Editing a nanobody against a DUF1428 protein

The target is a DUF1428 domain-containing protein from Bacillaceae: MYTTIYIYRVKRENVESFLDINEKASEIYLANGALEDNTYLADDISGDHGCSGLVDLIDIKDNEVVLFGQTVFRNKSHCEAVMKLVNDDEEINKLFNDMTEIIDLSKVVTASFIKAVN

The starting nanobody, numbered sequentially and not by an antibody scheme: EVQLVESGGGLVQPGGSLRLSCAASGFSISGFIMGWFRQAPGQEREFVAAINAAGSRADYSDSAEGRFTISRDNAKNTVYLQMNSLKPEDTGVYFCARIGPERFTLNPVVWGQGTQVTVSS

Folding the sequences together gives this model.
């Protein structure tokens, strides 16, 4: 299993629009072969009991909501194949342009992971 | 054949200005987010600026904000980067890129060859 994760910081007034655009984009990733595409609202991202929280690692403004996104693939090669199809999809490119009005793409936190257990 | 070709780099003194151009061929830029990245020797490519398809929104790195301006002319199939108040730390190779739609991130999927910018006294 191969997964990519995304952390979004979205102004409160834009959260509904973010979720609407993101849901439509999710359908396109799944239709092109992604195994899962999940989005979560932050619940508790503070550090407790001597642990660091996400709030300690990234700059979050008072008027922002934090969301976690995850897309799952069989492996890295499968991820690359899906992205090839998605990159040329007209609808997702339109949704992507719409999203630029509500988030700064350069501020999205991303990472990729390989499942550690077989 | 999809291609991006940068031009307008050169040697400039600190405080100077340059205007970079990026000519696209083999596709129309009108549907895509376009960006500029730069690479100093021994460094990874870093984000400089991006502009959405309509030209209604542009975003900049912290170091570029207030000094650089990205723009586009869809009729000429060309993207520009106006660089003002240049500093020695702006030295590097500047690349134009087409940004793909990966989960609303800056994901360059087409790169130009780059143009050298050198800022030194």
């Amino acid at each position: 299993m191969y997964t990519t994760i995304y952390i979004y910081r979205v102004k409160r007034e834009n959260v509904e629009s973010f979720l609407d655009i993101n849901e439509k984009a999710s359908e396109i990733y799944l239709a092109n072969g992604a195994l899962e595409d999940n989005t979560y609202l932050a619940d508790d991202i503070s550090g407790d009991h001597g642990c660091s929280g996400l709030v300690d690692l990234i700059d979050i403004k008072d008027n922002e909501v934090v969301l976690f996104g995850q897309t799952v693939f069989r492996n890295k090669s499968h991820c690359e194949a899906v992205m090839k199809l998605v990159n040329d999809d007209e609808e997702i490119n339109k949704l992507f342009n719409d999203m630029t009005e509500i988030i700064d793409l350069s501020k999205v936190v991303t990472a990729s992971f390989i499942k550690a257990v077989n | 054949e999809v291609q991006l070709v940068e031009s307008g780099g050169g040697l400039v003194q600190p405080g100077g200005s340059l205007r970079l151009s990026c000519a696209a061929s083999g596709f129309s830029i009108s549907g895509f987010i376009m960006g500029w990245f730069r690479q100093a020797p021994g460094q990874e490519r870093e984000f400089v600026a991006a502009i959405n398809a309509a030209g209604s929104r542009a975003d900049y790195s912290d170091s570029a904000e207030g000094r650089f301006t990205i723009s586009r002319d869809n009729a000429k199939n060309t993207v520009y980067l106006q660089m003002n108040s240049l500093k020695p730390e702006d030295t590097g190779v500047y690349f134009c890129a087409r940004i793909g739609p990966e989960r609303f991130t800056l994901n360059p999927v087409v790169w130009g060859q780059g143009t050298q910018v050198t800022v030194s006294s």

All structures and binding outcomes here are computed predictions, and none comes from a measurement.

1. Problem: The starting nanobody is our first baseline. Is it a worse binder after G100F in CDR3? Solution: Yes, it is predicted to bind far worse. G100 only grazes target N87 and F96, and with phenylalanine there the binder cannot be placed reliably. The loop may lack room for a ring, or may need a backbone shape that glycine allows.

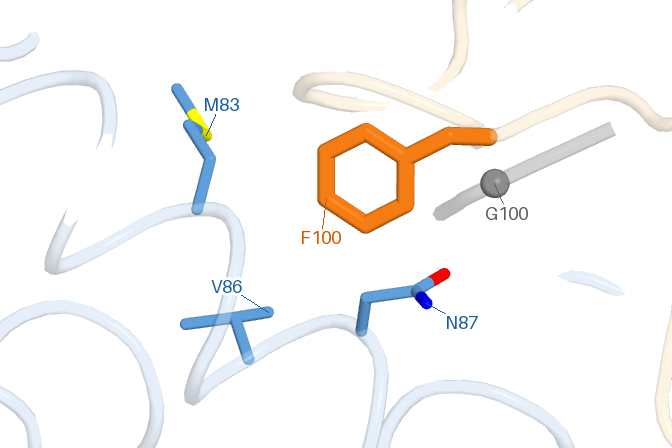
G100F beside target M83, V86 and N87, with the old side chain gray, the new one orange and target residues blue. Here and below, any dashes link polar atoms that lie close in one sampled model; only those that persist from model to model count as bonds in the text.

2. Problem: If the baseline acquires F104I+T105I in CDR3, which way does binding move? Solution: Sharply downward, the prediction says. Binder F104 nestles among target I21, N22, A25, F96 and M99, while T105 rests on target Y6, V108 and T110. The variant yields no trustworthy complex. Branched isoleucines may fit these surfaces poorly, but this round cannot separate the edits.

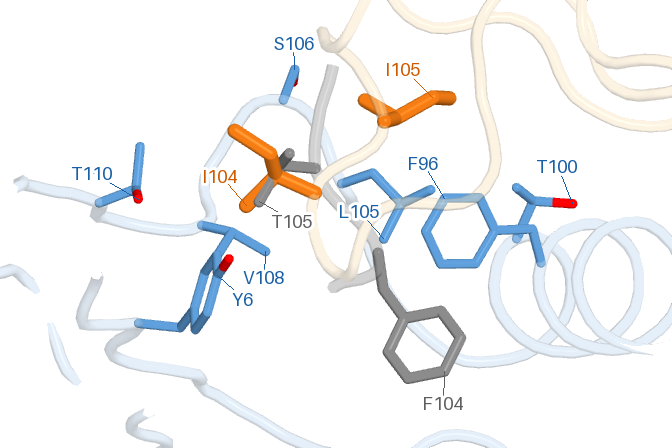
F104I+T105I with target Y6, F96, V108 and T110.

3. Problem: Would you expect F104H alone to loosen the binder's hold? Solution: Yes, the modelled hold loosens. Histidine stays against target F96 and M99 and hydrogen bonds to N22, but gives up I21 and A25. Binder R103 also loses its hydrogen bond to target T71. A smaller, polar ring probably fills this largely nonpolar pocket between helices less well.

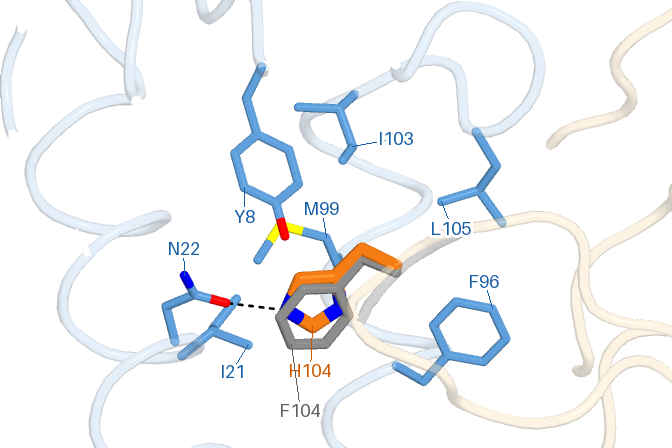
F104H among target I21, N22, F96 and M99.

4. Problem: Following I33V in CDR1, how does the binder compare with the baseline? Solution: It is predicted to bind better, and the baseline now carries V33. Isoleucine touches target F96, N97 and T100, whereas valine, a carbon shorter, keeps only F96. Binder F32 also parts from target N93, and binder N52 from target T100. These losses do not explain the gain, though a smaller side chain might sit more easily against the helix.

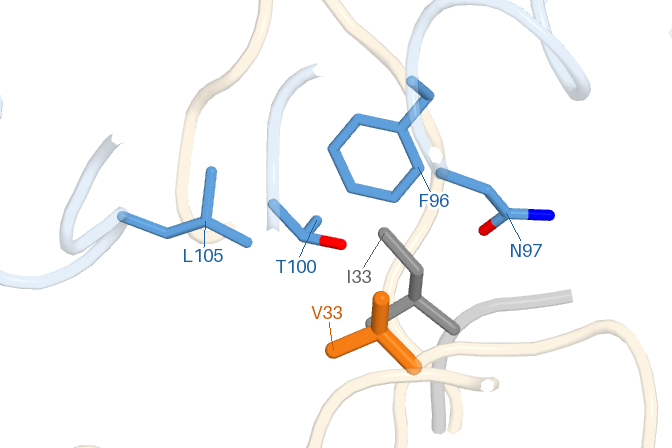
I33V with target F96, N97, T100 and L105.

5. Problem: Is the A53G+E102Q variant, edited in CDR2 and CDR3, predicted to bind more strongly? Solution: Yes, it appears to, and both edits join the baseline. Where A53 only brushes target N97, G53 makes a backbone hydrogen bond to it. Q102 keeps glutamate's packing on target M83, sheds the charge and hydrogen bonds to target N87. The binder's F32 and N52 contacts also return. Either edit, or both, could be responsible.

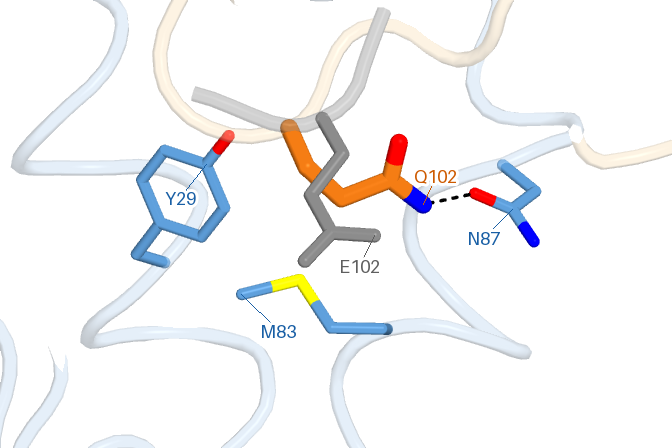
E102Q with target Y29, M83 and N87.

6. Problem: What is the net effect of giving the baseline N52S in CDR2? Solution: A large loss in computed binding. N52 lies against target T100 and hydrogen bonds to both T100 and E101; serine reaches only E101. Despite some new packing nearby, binder R57 loses its bond to the target T100 backbone, and binder R98 its salt bridge to target D88. Serine may be too short to seat the loop in the same way.

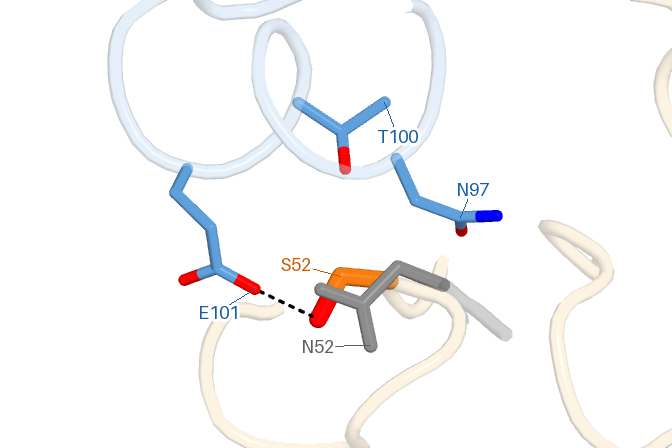
N52S beside target N97, T100 and E101.

7. Problem: Is the binder worse than the baseline after F32Y in CDR1? Solution: No, predicted binding is about the same, and the baseline keeps F32. Either ring leans on target N93, suggesting that the hydroxyl adds little. Elsewhere, binder D62 gains a salt bridge to target K107, and binder T105 loses touch with target V108.

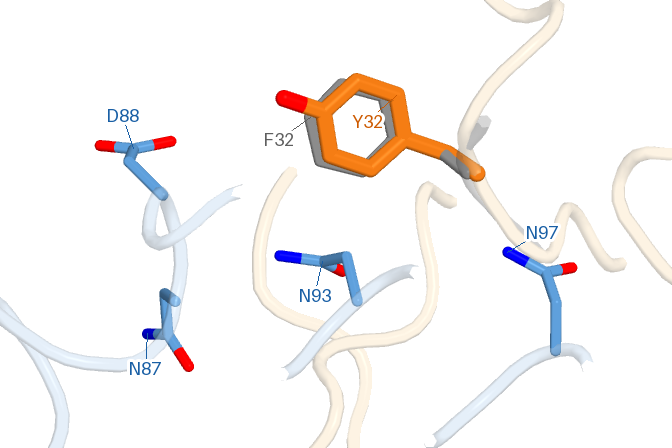
F32Y with target N87, D88, N93 and N97.

8. Problem: Suppose the baseline takes on F104L+T105L in CDR3. Where does binding go? Solution: Far downward, by prediction. No dependable structure emerges to show what replaces the packing of F104 between the target's helices or of T105 on its sheet. As in round 2, a ring and a hydroxyl vanish together, and hydrophobic side chains alone seem insufficient.

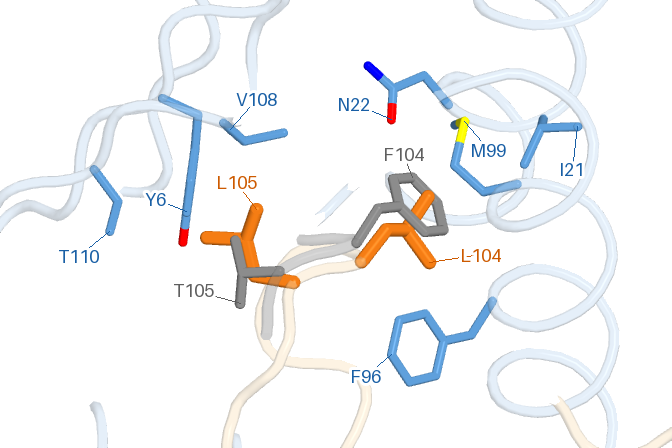
F104L+T105L among target Y6, I21, F96, M99 and V108.

9. Problem: Would you expect L106G in CDR3 to loosen the hold? Solution: Yes, the predicted hold is much looser. Binder L106 packs against target L105 and S106, while glycine merely skims target F96 and L105. The binder's framework F47 also leaves target S106, and its P101 leaves target V86 and N93. Leucine's bulk probably supports the surrounding interface as well as its own patch.

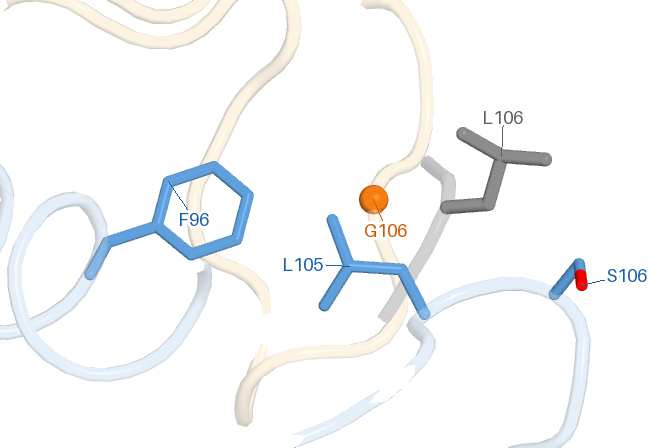
L106G with target F96, L105 and S106.

10. Problem: After R98K at the base of CDR3, how does binding compare with the baseline? Solution: It is computed to be worse. R98 forms a salt bridge with target D88, but lysine finds no lasting partner, and packing by binder P101, T105 and V109 thins. Since the charge is unchanged, arginine's reach and broad guanidinium group are likely what matter.

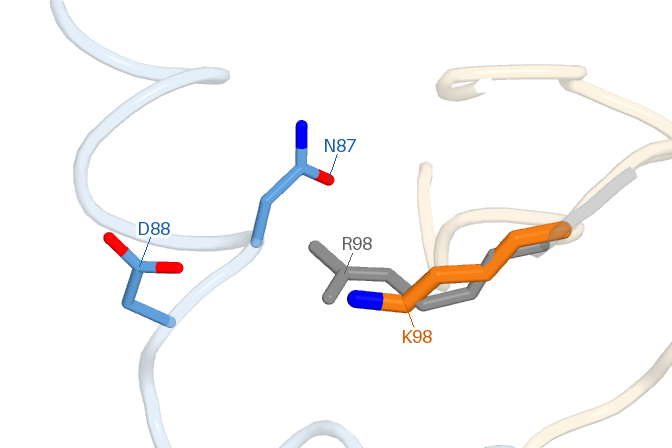
R98K beside target N87 and D88.

11. Problem: Is the variant with A54G in CDR2 predicted to bind more strongly? Solution: No, it appears comparable, and the edit is not kept. Neither residue stays in contact with the target, so removing the methyl group plausibly changes little.

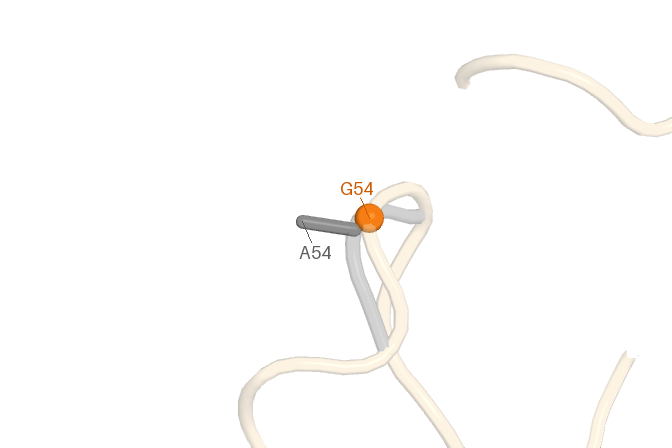
A54G, with no target residue near enough to draw.

12. Problem: What is the net effect of T105V in CDR3? Solution: A large predicted loss of binding. Valine has nearly threonine's shape, with a methyl in place of the hydroxyl. It still meets target Y6 and V108 but no longer T110. So small a change in contacts hardly explains the drop; the site may prefer a polar group, although no hydrogen bond from T105 to the target is seen.

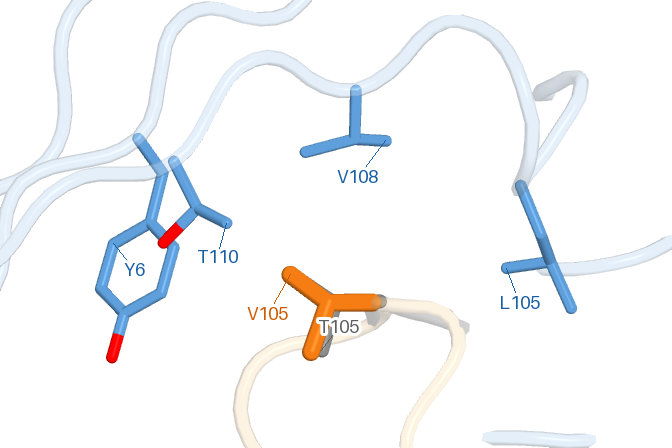
T105V with target Y6, L105, V108 and T110.

13. Problem: Does P101R in CDR3 make this a worse binder than the baseline? Solution: No, modelled binding is about the same, and proline stays. P101 lies against target V86, N87, I92, N93 and F96, with a backbone hydrogen bond to Y29. Arginine keeps the N93 and F96 packing and hydrogen bonds to N93 and, through its backbone, N87. Elsewhere, binder D62 pairs with target K107 while binder G31, F32 and N52 lose contacts. Gains and losses may cancel.

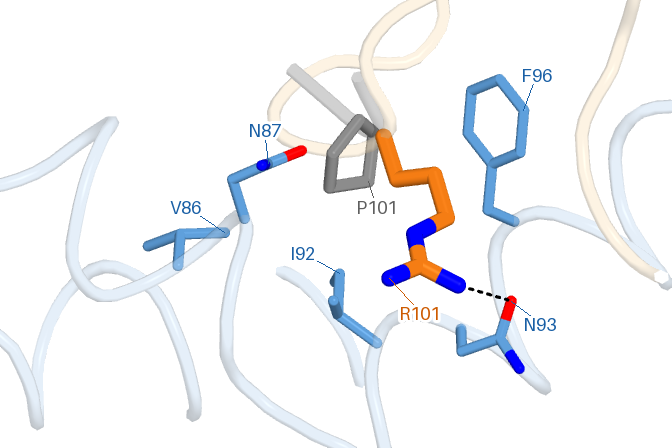
P101R among target V86, N87, I92, N93 and F96.

14. Problem: If the baseline acquires P101S instead, which way does binding move? Solution: Downward, as predicted by the computation. Serine makes the same hydrogen bonds as arginine, but of proline's packing it retains only target I92 and F96. The salt bridge from binder R98 to target D88 also goes. Perhaps serine covers too little surface to make up for proline's ring, where a long arginine can.

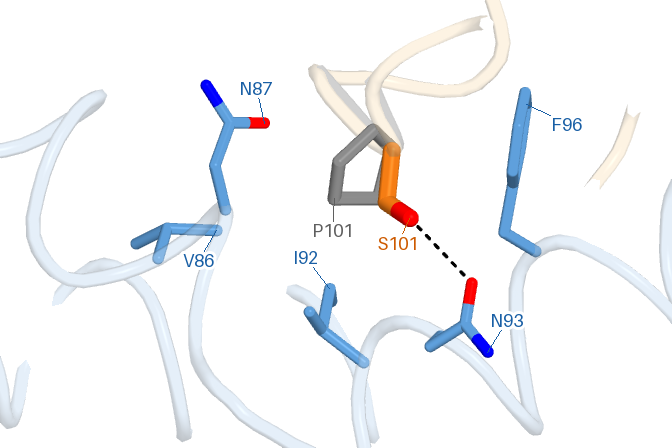
P101S among target V86, N87, I92, N93 and F96.

15. Problem: Should F104Y in CDR3 loosen the binder's grip? Solution: Yes, the computed grip loosens. Tyrosine keeps target F96 and M99 and hydrogen bonds to N22, but trades I21 and A25 for Y8, F18 and I103. As with histidine, a new hydrogen bond accompanies a poorer result, suggesting that this pocket prefers a wholly nonpolar ring of phenylalanine's size.

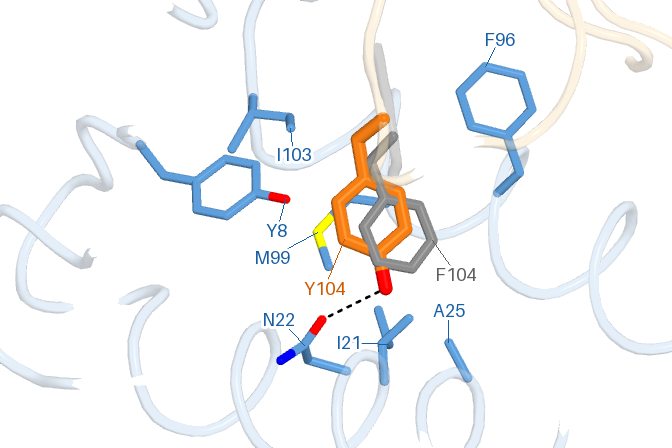
F104Y with target Y8, I21, N22, A25, F96, M99 and I103.

16. Problem: Following T105S in CDR3, how does the binder compare with the baseline? Solution: It is predicted to bind better and becomes the new baseline. Serine keeps target Y6 but releases V108 and T110, and binder L106 leaves target S106. In exchange, binder D59 hydrogen bonds to the target L105 backbone, and binder R103 to target T39 and the N38 backbone. Read alongside round 12, this suggests that the hydroxyl is useful and that dropping the methyl lets neighbors settle.

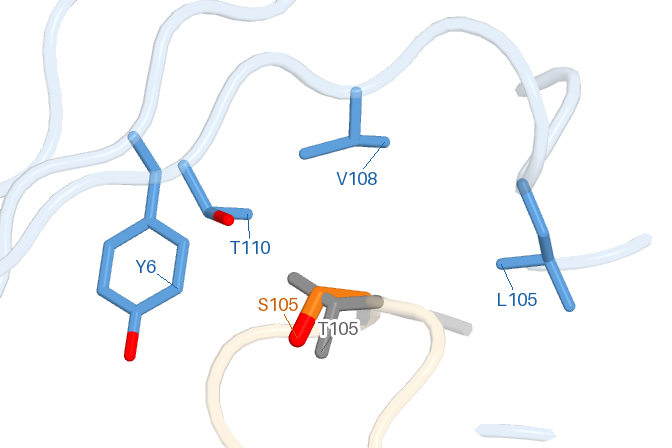
T105S with target Y6, L105, V108 and T110.

17. Problem: Is the variant with N52Q in CDR2 predicted to bind more strongly? Solution: No, it appears to bind far more weakly. Glutamine keeps the bond to target E101 but shifts from T100 to N97. Binder R57 and P101 gain hydrogen bonds, while binder D59 loses its bond to target L105. The contacts alone do not explain so large a fall, but with serine also faring badly, asparagine's length seems important.

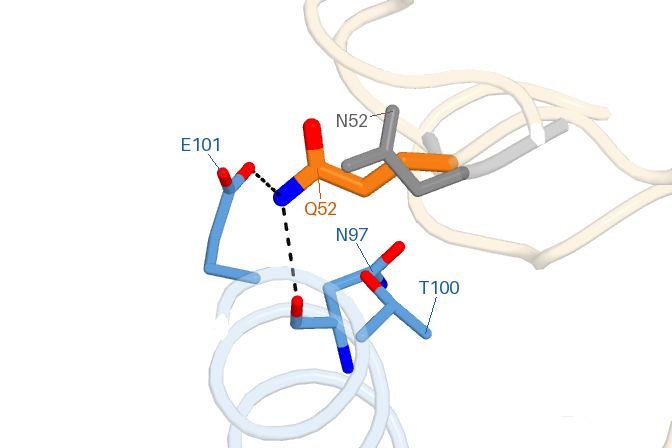
N52Q beside target N97, T100 and E101.

18. Problem: What is the net effect of F32E in CDR1? Solution: A large loss in modelled binding. Glutamate scarcely reaches target N93, where the ring rests in the baseline. Binder P101 loses N93 too, and binder D59 its bond to target L105. Missing aromatic bulk is a likely cause, and a negative charge near target D88 could add to it.

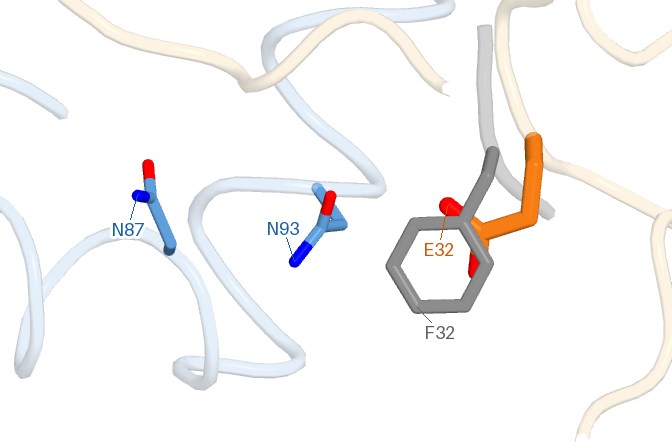
F32E with target N87 and N93.

19. Problem: Is the binder worse than the baseline after F32S+V33N in CDR1? Solution: Yes, it is predicted to bind far worse. S32 gives up target N93 and finds no stable replacement, while N33 still meets target F96, now setting a polar amide against that ring. Binder D59 again loses its backbone partner. Both edits could be costly, and this round cannot apportion the loss.

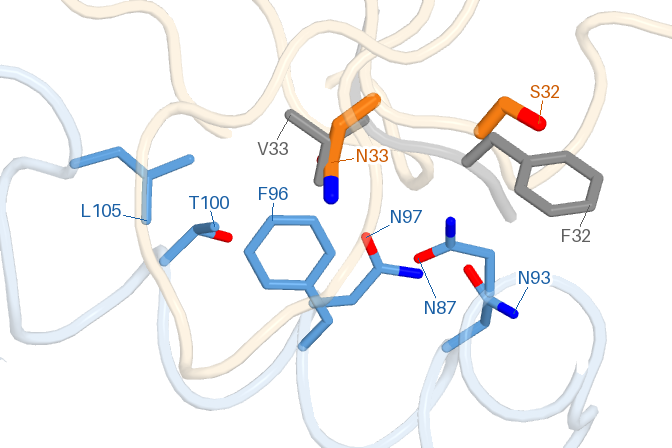
F32S+V33N with target N87, N93, F96 and N97.

The best design overall carries I33V+A53G+E102Q+T105S. Its interface is modelled with confidence, and it is predicted to bind far better than the starting nanobody.

Its sequence is: EVQLVESGGGLVQPGGSLRLSCAASGFSISGFVMGWFRQAPGQEREFVAAINGAGSRADYSDSAEGRFTISRDNAKNTVYLQMNSLKPEDTGVYFCARIGPQRFSLNPVVWGQGTQVTVSS

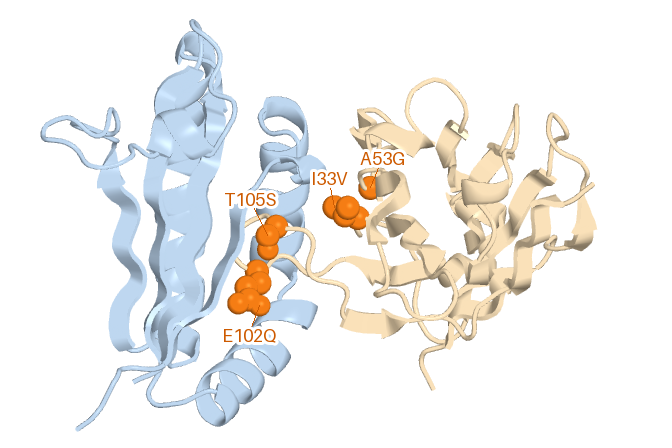
The whole final complex, with the target pale blue, the binder pale orange and side chains that differ from the start as orange spheres.

What, then, does this target want from a binder? The predictions favor an interface carried largely by CDR3: phenylalanine at binder position 104 in the pocket between helices, a small hydroxyl-bearing serine at 105 against target Y6, and leucine at 106 against target L105. They favor arginine at 98 for target D88, glycine at 100, and proline or arginine at 101. Binder R103, never edited, adds a salt bridge to target D37 and a network of hydrogen bonds.

Along the target helix bearing N93 to E101, the predictions favor an aromatic ring at binder position 32, a compact valine at 33 and asparagine at 52. Binder G53 and Q102 are supported only as a pair. The changes to avoid, on this computed evidence, are bulk at 100, serine at 101, polar rings at 104, a purely nonpolar side chain at 105, glycine at 106, lysine at 98, a shorter or longer residue at 52, and loss of the ring at 32.